The target is the tail assembly chaperone from Squashvirus.

Target sequence: MSIFDIVGYTYKAEQYTPEGLIPALATGPGQDFDGWALGDGVDMSVEDNLNELAAAFGVNREDERSFDSDHFPKVILADQVEFGERFVNEHGHYVPLDND

Starting minibinder sequence: PNFSPENLPLYVSIAALGLYVLRQAIRANADPSLDAVFDEFVRRASELFGISEAVLSGESASSEREERLARAAAAIRPLLARQLERYRERLRRQ

Structure prediction before any mutation:
Amino acid sequence: MSIFDIVGYTYKAEQYTPEGLIPALATGPGQDFDGWALGDGVDMSVEDNLNELAAAFGVNREDERSFDSDHFPKVILADQVEFGERFVNEHGHYVPLDND
Amino acid sequence: PNFSPENLPLYVSIAALGLYVLRQAIRANADPSLDAVFDEFVRRASELFGISEAVLSGESASSEREERLARAAAAIRPLLARQLERYRERLRRQ
């Protein structure tokens, strides 16, 4: 795992796995969003979804000082995670990231 | 277009729902119309956020909050149109 890998997102005073973020944005935690992969043969990654949303609403994701994580998700990089931190996953459950 | 920071979380949630609805519509019908996708988005948003379909469709608003919601929902239509056109372009290339 690179220290620059995106391991999750912070949004409205909570932190999410990448798989947990999109349901949290659209319908609330605990929704099953296995449908984000489209049948057109092109997956939209969590990053692709966030880039589309940012473009639609004028959020500059390259400058995280320009917005608040209460208003739009910010990335969490691998080197920012303290031992024992838990993230909300796509099922609404708190899970650890430590896979070593 | 810039939205007020205080309203951005609502707009983001509504837009994310719109994208989700578009993806489900494409799964069910390889060439859904924009109107059909938008109508389903309005129905789903009404159920999930407790917002009247009439407000989301722009047919009724009796408060500043409802007017903001109607503008947010209307702003989603161009996003859905762009994504549906991107999907259609991919189909034409196959």

All structures and outcomes here are computed predictions, and none has been confirmed by experiment.

Is it true that the binder replacement P9Y leaves predicted binding unaffected?

Result: No, predicted binding drops relative to the parent, meaning the best design so far, here the starting sequence. Tyrosine puts a large aromatic ring in place of a compact proline in helix 1. Neither design can be placed reliably on the target, so contacts cannot explain the drop.

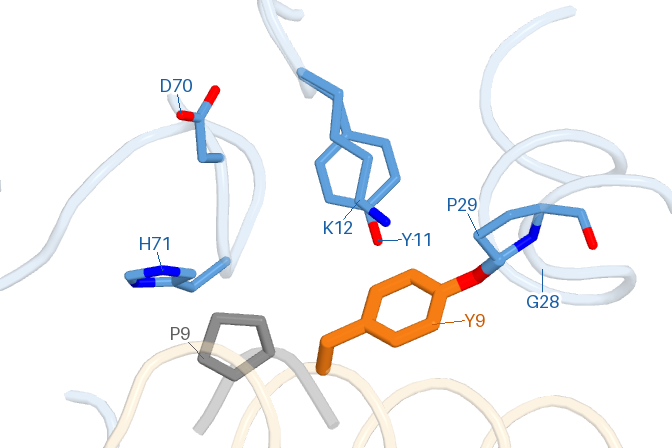
P9Y near target K12, D70 and H71, with the old side chain gray, the new one orange and target residues blue. The close-ups each come from a single predicted structure, whose polar contacts are dashed; the text counts only contacts that most of the models share.

Rank the L8V mutant against the parent: which is predicted to bind more strongly?

Result: The parent is. Valine is shorter than leucine and generally less suited to a helix, which may matter in helix 1, but both modelled complexes are too uncertain to say.

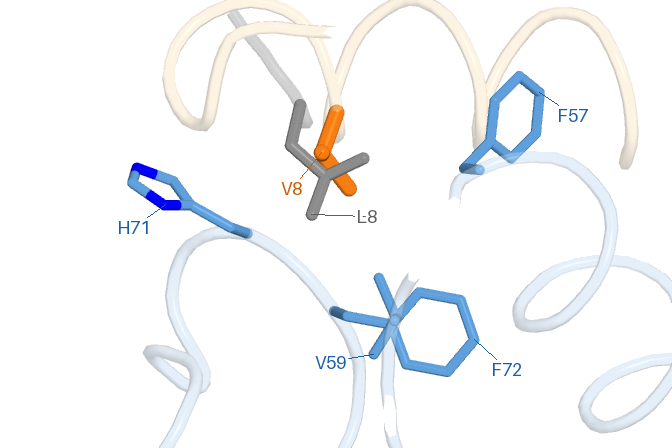
L8V beside target F57, V59, H71 and F72.

Would P9I be expected to mature affinity?

Result: No, it erodes predicted affinity. A branched hydrocarbon fails to improve on this helix 1 proline, as the aromatic ring did, and the binder still has no dependable placement.

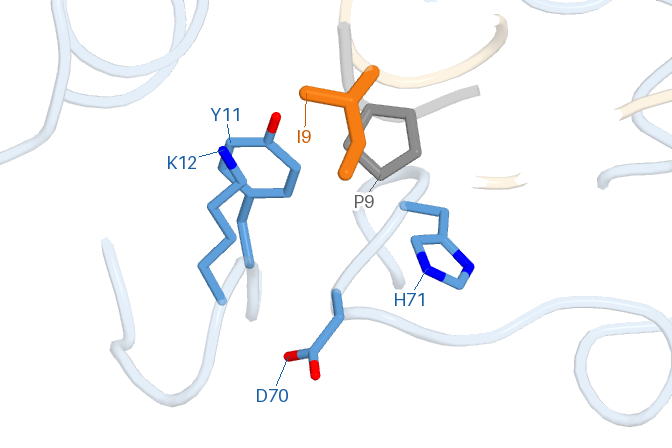
P9I with target Y11, K12, D70 and H71.

Compare the I76Y mutant with the parent: which is modelled to bind more tightly?

Result: The prediction favors the parent. The replacement adds bulk and a hydroxyl group to helix 4, but with both interfaces unresolved, the cause of the loss stays open.

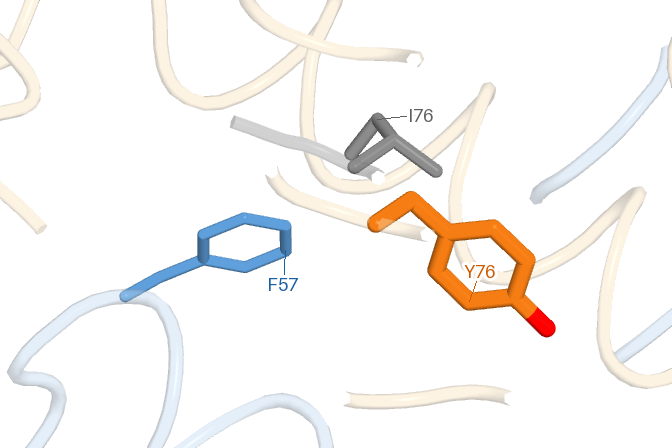
I76Y next to target F57.

Does the E6T mutant lose predicted affinity?

Result: No, computed affinity is about the same. Removing this negative charge from helix 1 leaves the binding mode uncertain, and the starting design remains the parent.

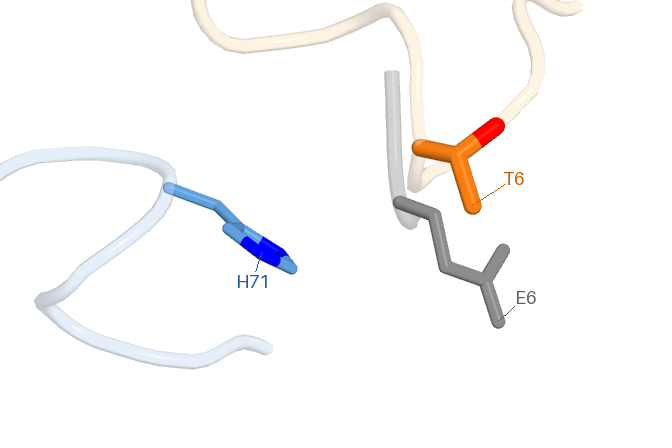
E6T near target H71.

Is it true that L48R leaves predicted binding unaffected?

Result: No, predicted binding rises, and L48R is carried forward. The binder now has a credible placement, in which R48 on helix 2 donates a hydrogen bond to the backbone of target A26 and rests against target T27. A leucine side chain cannot make that bond, so arginine's long reach and polar tip plausibly help fix the binder's orientation.

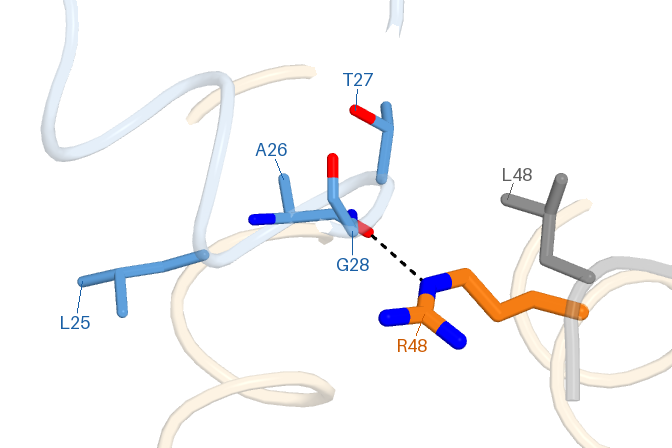
L48R with target L25, A26, T27 and G28.

Rank P9Y, now made alongside R48, against the parent: which has stronger predicted binding?

Result: The parent does. Its P9 nestles against target K12 and H71, whereas the tyrosine mutant loses its defined placement. Proline's small ring, or the backbone shape it imposes, may suit this spot between target loops.

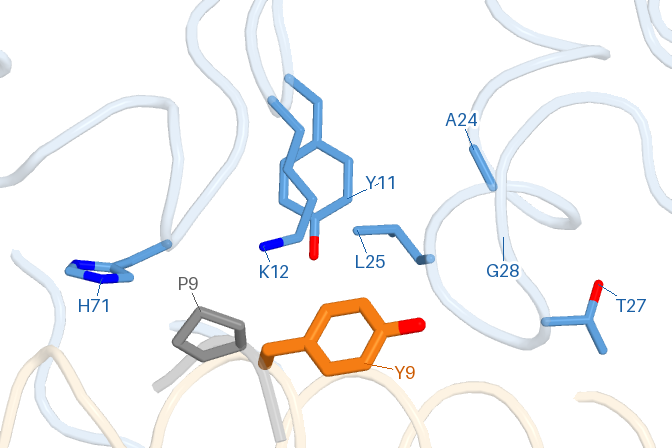
P9Y among target Y11, K12, L25, T27 and H71.

Would S13F count as an affinity-maturing replacement in the model?

Result: No, modelled affinity falls. In the parent, S13 on helix 1 forms a hydrogen bond with the backbone of target L25, while the mutant cannot be positioned with confidence. Phenylalanine removes the hydroxyl and probably crowds a close approach to the target's main chain.

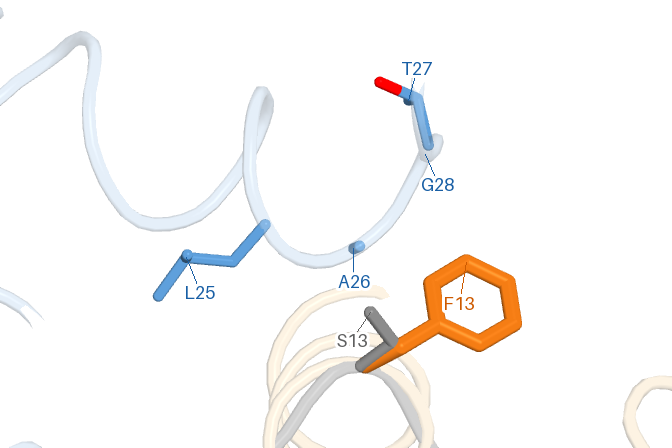
S13F beside target L25, A26, T27 and G28.

Compare the V12W mutant with the parent: which is expected to bind more tightly?

Result: The parent, by a wide predicted margin. Its V12, on helix 1, sits against the hydrophobic target residues L25 and F72. With tryptophan, no reliable complex emerges, suggesting that this patch has room for a small nonpolar group but not a double ring.

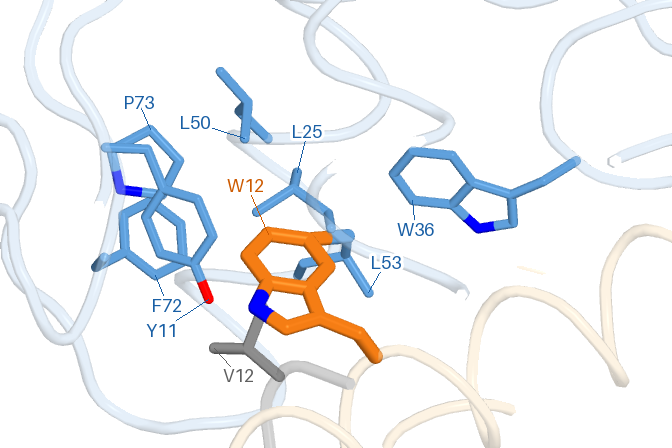
V12W among target L25, W36, L53 and F72.

Does the P9K mutant lose affinity in the prediction?

Result: Yes, the predicted loss is large. The parent's contacts from P9 to target K12 and H71 give way to an uncertain arrangement. Besides giving up proline's rigidity, lysine could bring a positive charge unfavorably close to target K12.

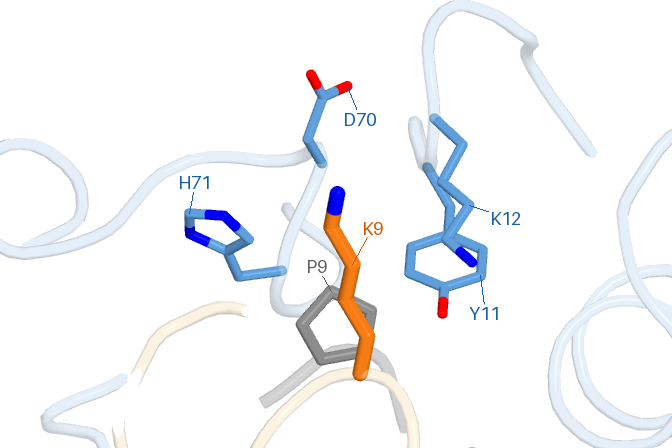
P9K near target Y11, K12, D70 and H71.

Is it true that F3S makes no difference to computed binding?

Result: No, computed binding weakens. F3, in the binder's opening loop, leans on target F57, and the serine mutant has no trustworthy placement. A small polar side chain probably cannot stand in for that contact between aromatic rings.

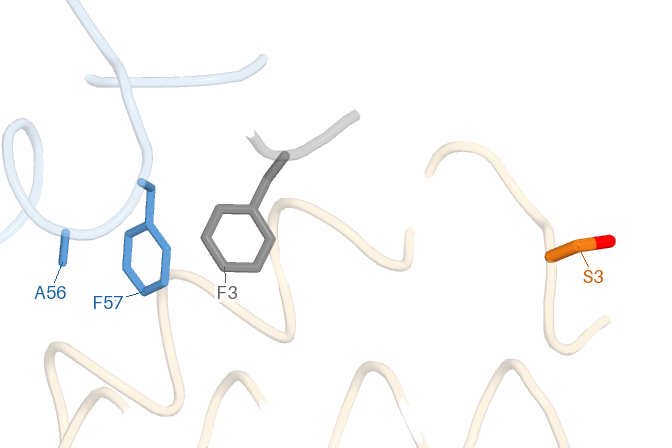
F3S laid onto the parent's pose, with target A56 and F57.

Rank the P9S mutant against the parent: which is modelled to bind more strongly?

Result: The parent appears stronger. With serine in place of the proline that meets target K12 and H71, the binding mode becomes unclear. Tyrosine, isoleucine, lysine and serine have all fallen short here, which points to proline's particular shape more than to size alone.

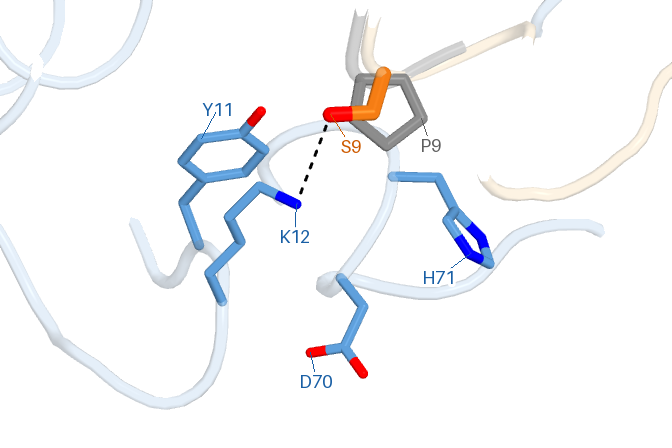
P9S with target Y11, K12, D70 and H71.

Would L79V be predicted to mature affinity?

Result: Yes, predicted affinity rises greatly, and L79V joins L48R in the parent. Both leucine and valine contact target E52 from helix 4, so the differences lie elsewhere. Binder A15 gains contact with target L53, binder R82 with target E52, and binder R86 with target D48. Meanwhile, binder L17 leaves target A26, and binder R23 loses its hydrogen bond to the backbone of target M44. The shorter side chain may let helices 1 and 4 settle better against the target helix bearing E52.

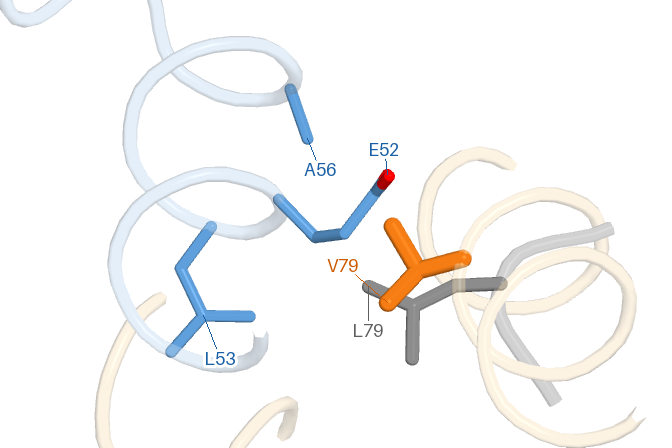
L79V beside target E52, L53 and A56.

Compare the binder's Y11T mutant with the parent: which has tighter predicted binding?

Result: The parent does. Threonine still touches target F57 from helix 1, but probably covers less of it than tyrosine's ring. Binder L8 also loses contact with target V59, and the return of binder L17 to target A26 apparently does not compensate.

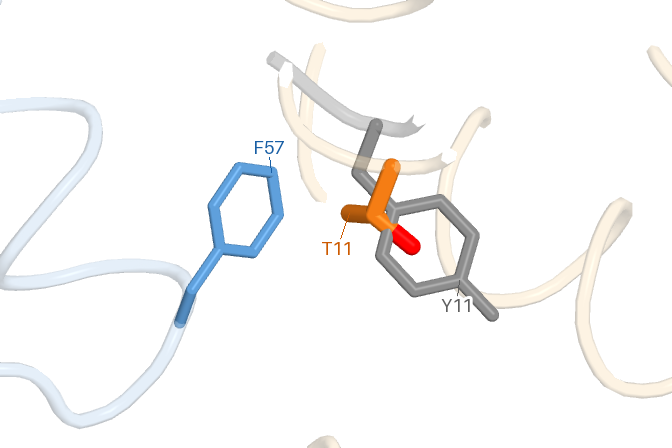
Binder replacement Y11T next to target F57.

Does the L19S mutant lose computed affinity?

Result: Yes, computed affinity falls sharply. L19 on helix 1 lies against target N49 and L53, and with serine the binder can no longer be placed reliably. The leucine likely supplies central nonpolar packing that a short polar side chain cannot.

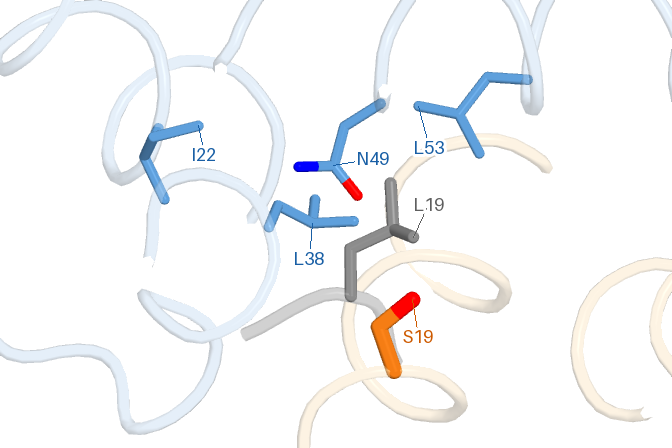
L19S among target I22, L38, N49 and L53.

Is it true that F3I leaves modelled binding unaffected?

Result: No, modelled binding drops. Isoleucine keeps the binder loop in touch with target F57, so the contacts alone do not explain the loss. Together with F3S, it suggests that this position benefits from phenylalanine's flat ring as well as its hydrophobicity.

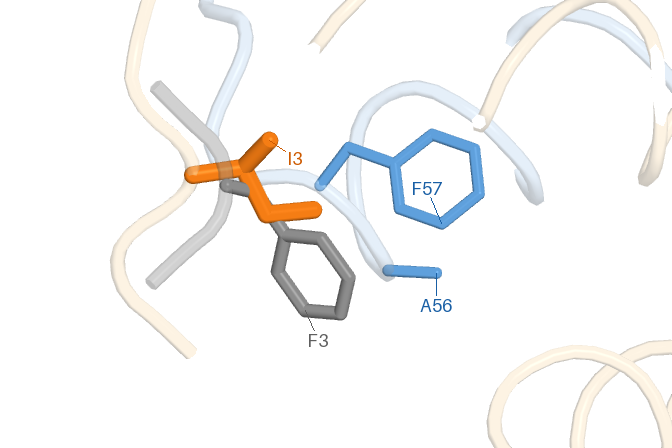
F3I near target A56 and F57.

Rank the I26W mutant against the parent: which is expected to bind more strongly?

Result: The parent has the stronger predicted binding. Its I26 on helix 1 fits against target V42, which tryptophan only grazes. Binder R23 trades packing against target V42 for contact and a salt bridge with target D43, binder R86 shifts from target E52 to M44, and binder L22 loses target M44. The new charge pair seems not to repay the disturbed packing along this target loop.

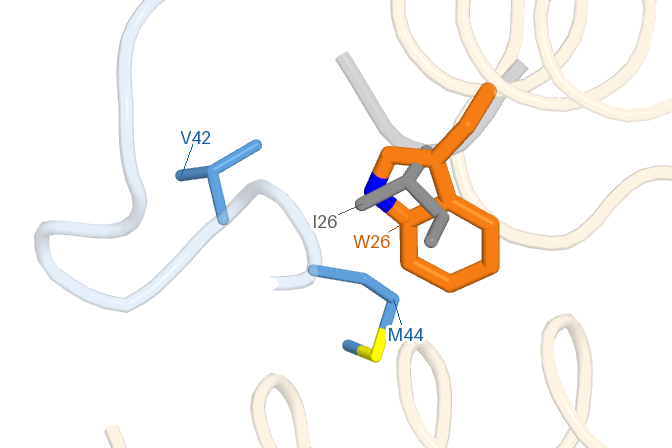
I26W with target V42 and M44.

Would A15G be considered affinity-maturing in the prediction?

Result: Yes, predicted affinity improves, and A15G is carried forward. Alanine on helix 1 contacts target L53 and F57, while glycine merely brushes L53. Target F57 gains a contact with binder I76 and loses one with binder L8. Glycine usually costs helix stability, but removing a methyl group here may give the surrounding side chains room to fit better.

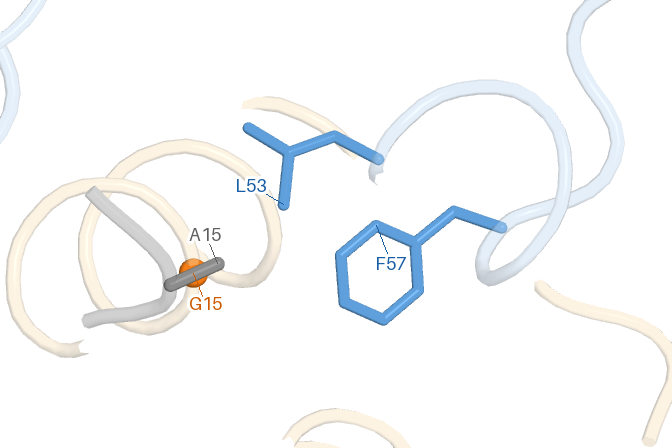
A15G beside target L53 and F57.

Compare the R82M mutant with the parent: which is predicted to bind more tightly?

Result: Neither; they look equivalent in the model, and the parent keeps R82. Methionine on helix 4 retains contact with target E52 but loses the salt bridge, while binder L19 gains contact with target I22. The bridge may be dispensable, or the added packing may offset its loss.

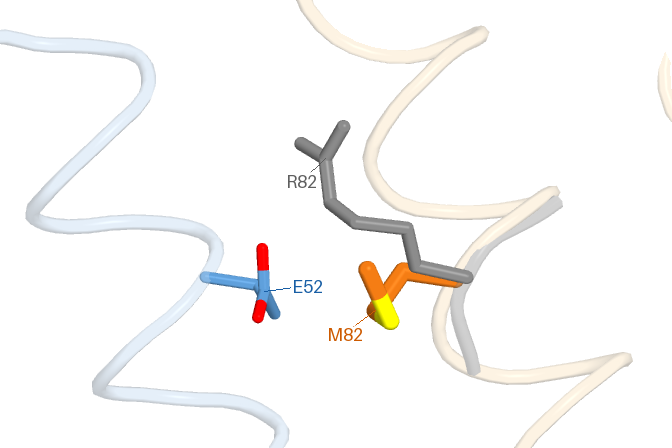
R82M next to target E52.

The best design overall carries L48R, L79V and A15G. Its predicted binding is far better than the starting design's, and its interface is modelled with confidence.

Final sequence: PNFSPENLPLYVSIGALGLYVLRQAIRANADPSLDAVFDEFVRRASERFGISEAVLSGESASSEREERLARAAAAIRPVLARQLERYRERLRRQ

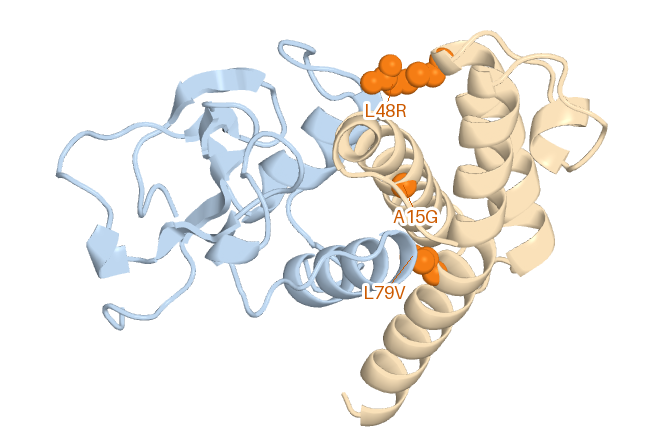
The whole final complex, with the target pale blue, the binder pale orange and the side chains that differ from the start as orange spheres.

The predictions favor a binder whose helix 1 presents a closely fitted, mostly nonpolar face. Binder V12 meets target L25 and F72, binder L19 meets target N49 and L53, and binder I26 meets target V42. Aromatic rings at binder positions 3 and 11 are preferred beside target F57, and proline at position 9 beside target K12 and H71. Smaller side chains do better at two places: glycine over alanine at 15, and valine over leucine at 79.

Around this core, the modelled interface uses long polar side chains. Binder R48 bonds to the backbone of target A26, and binder R23 to that of target A37 and V42. On helix 4, R82 and R86 pair with target E52, and R90 with target D48, although methionine serves about as well at 82 and the other two are untested.

The predictions disfavor large aromatics at binder positions 12, 13 and 26, small polar residues at 3, 11 and 19, and every replacement tried for P9, with a large penalty for lysine.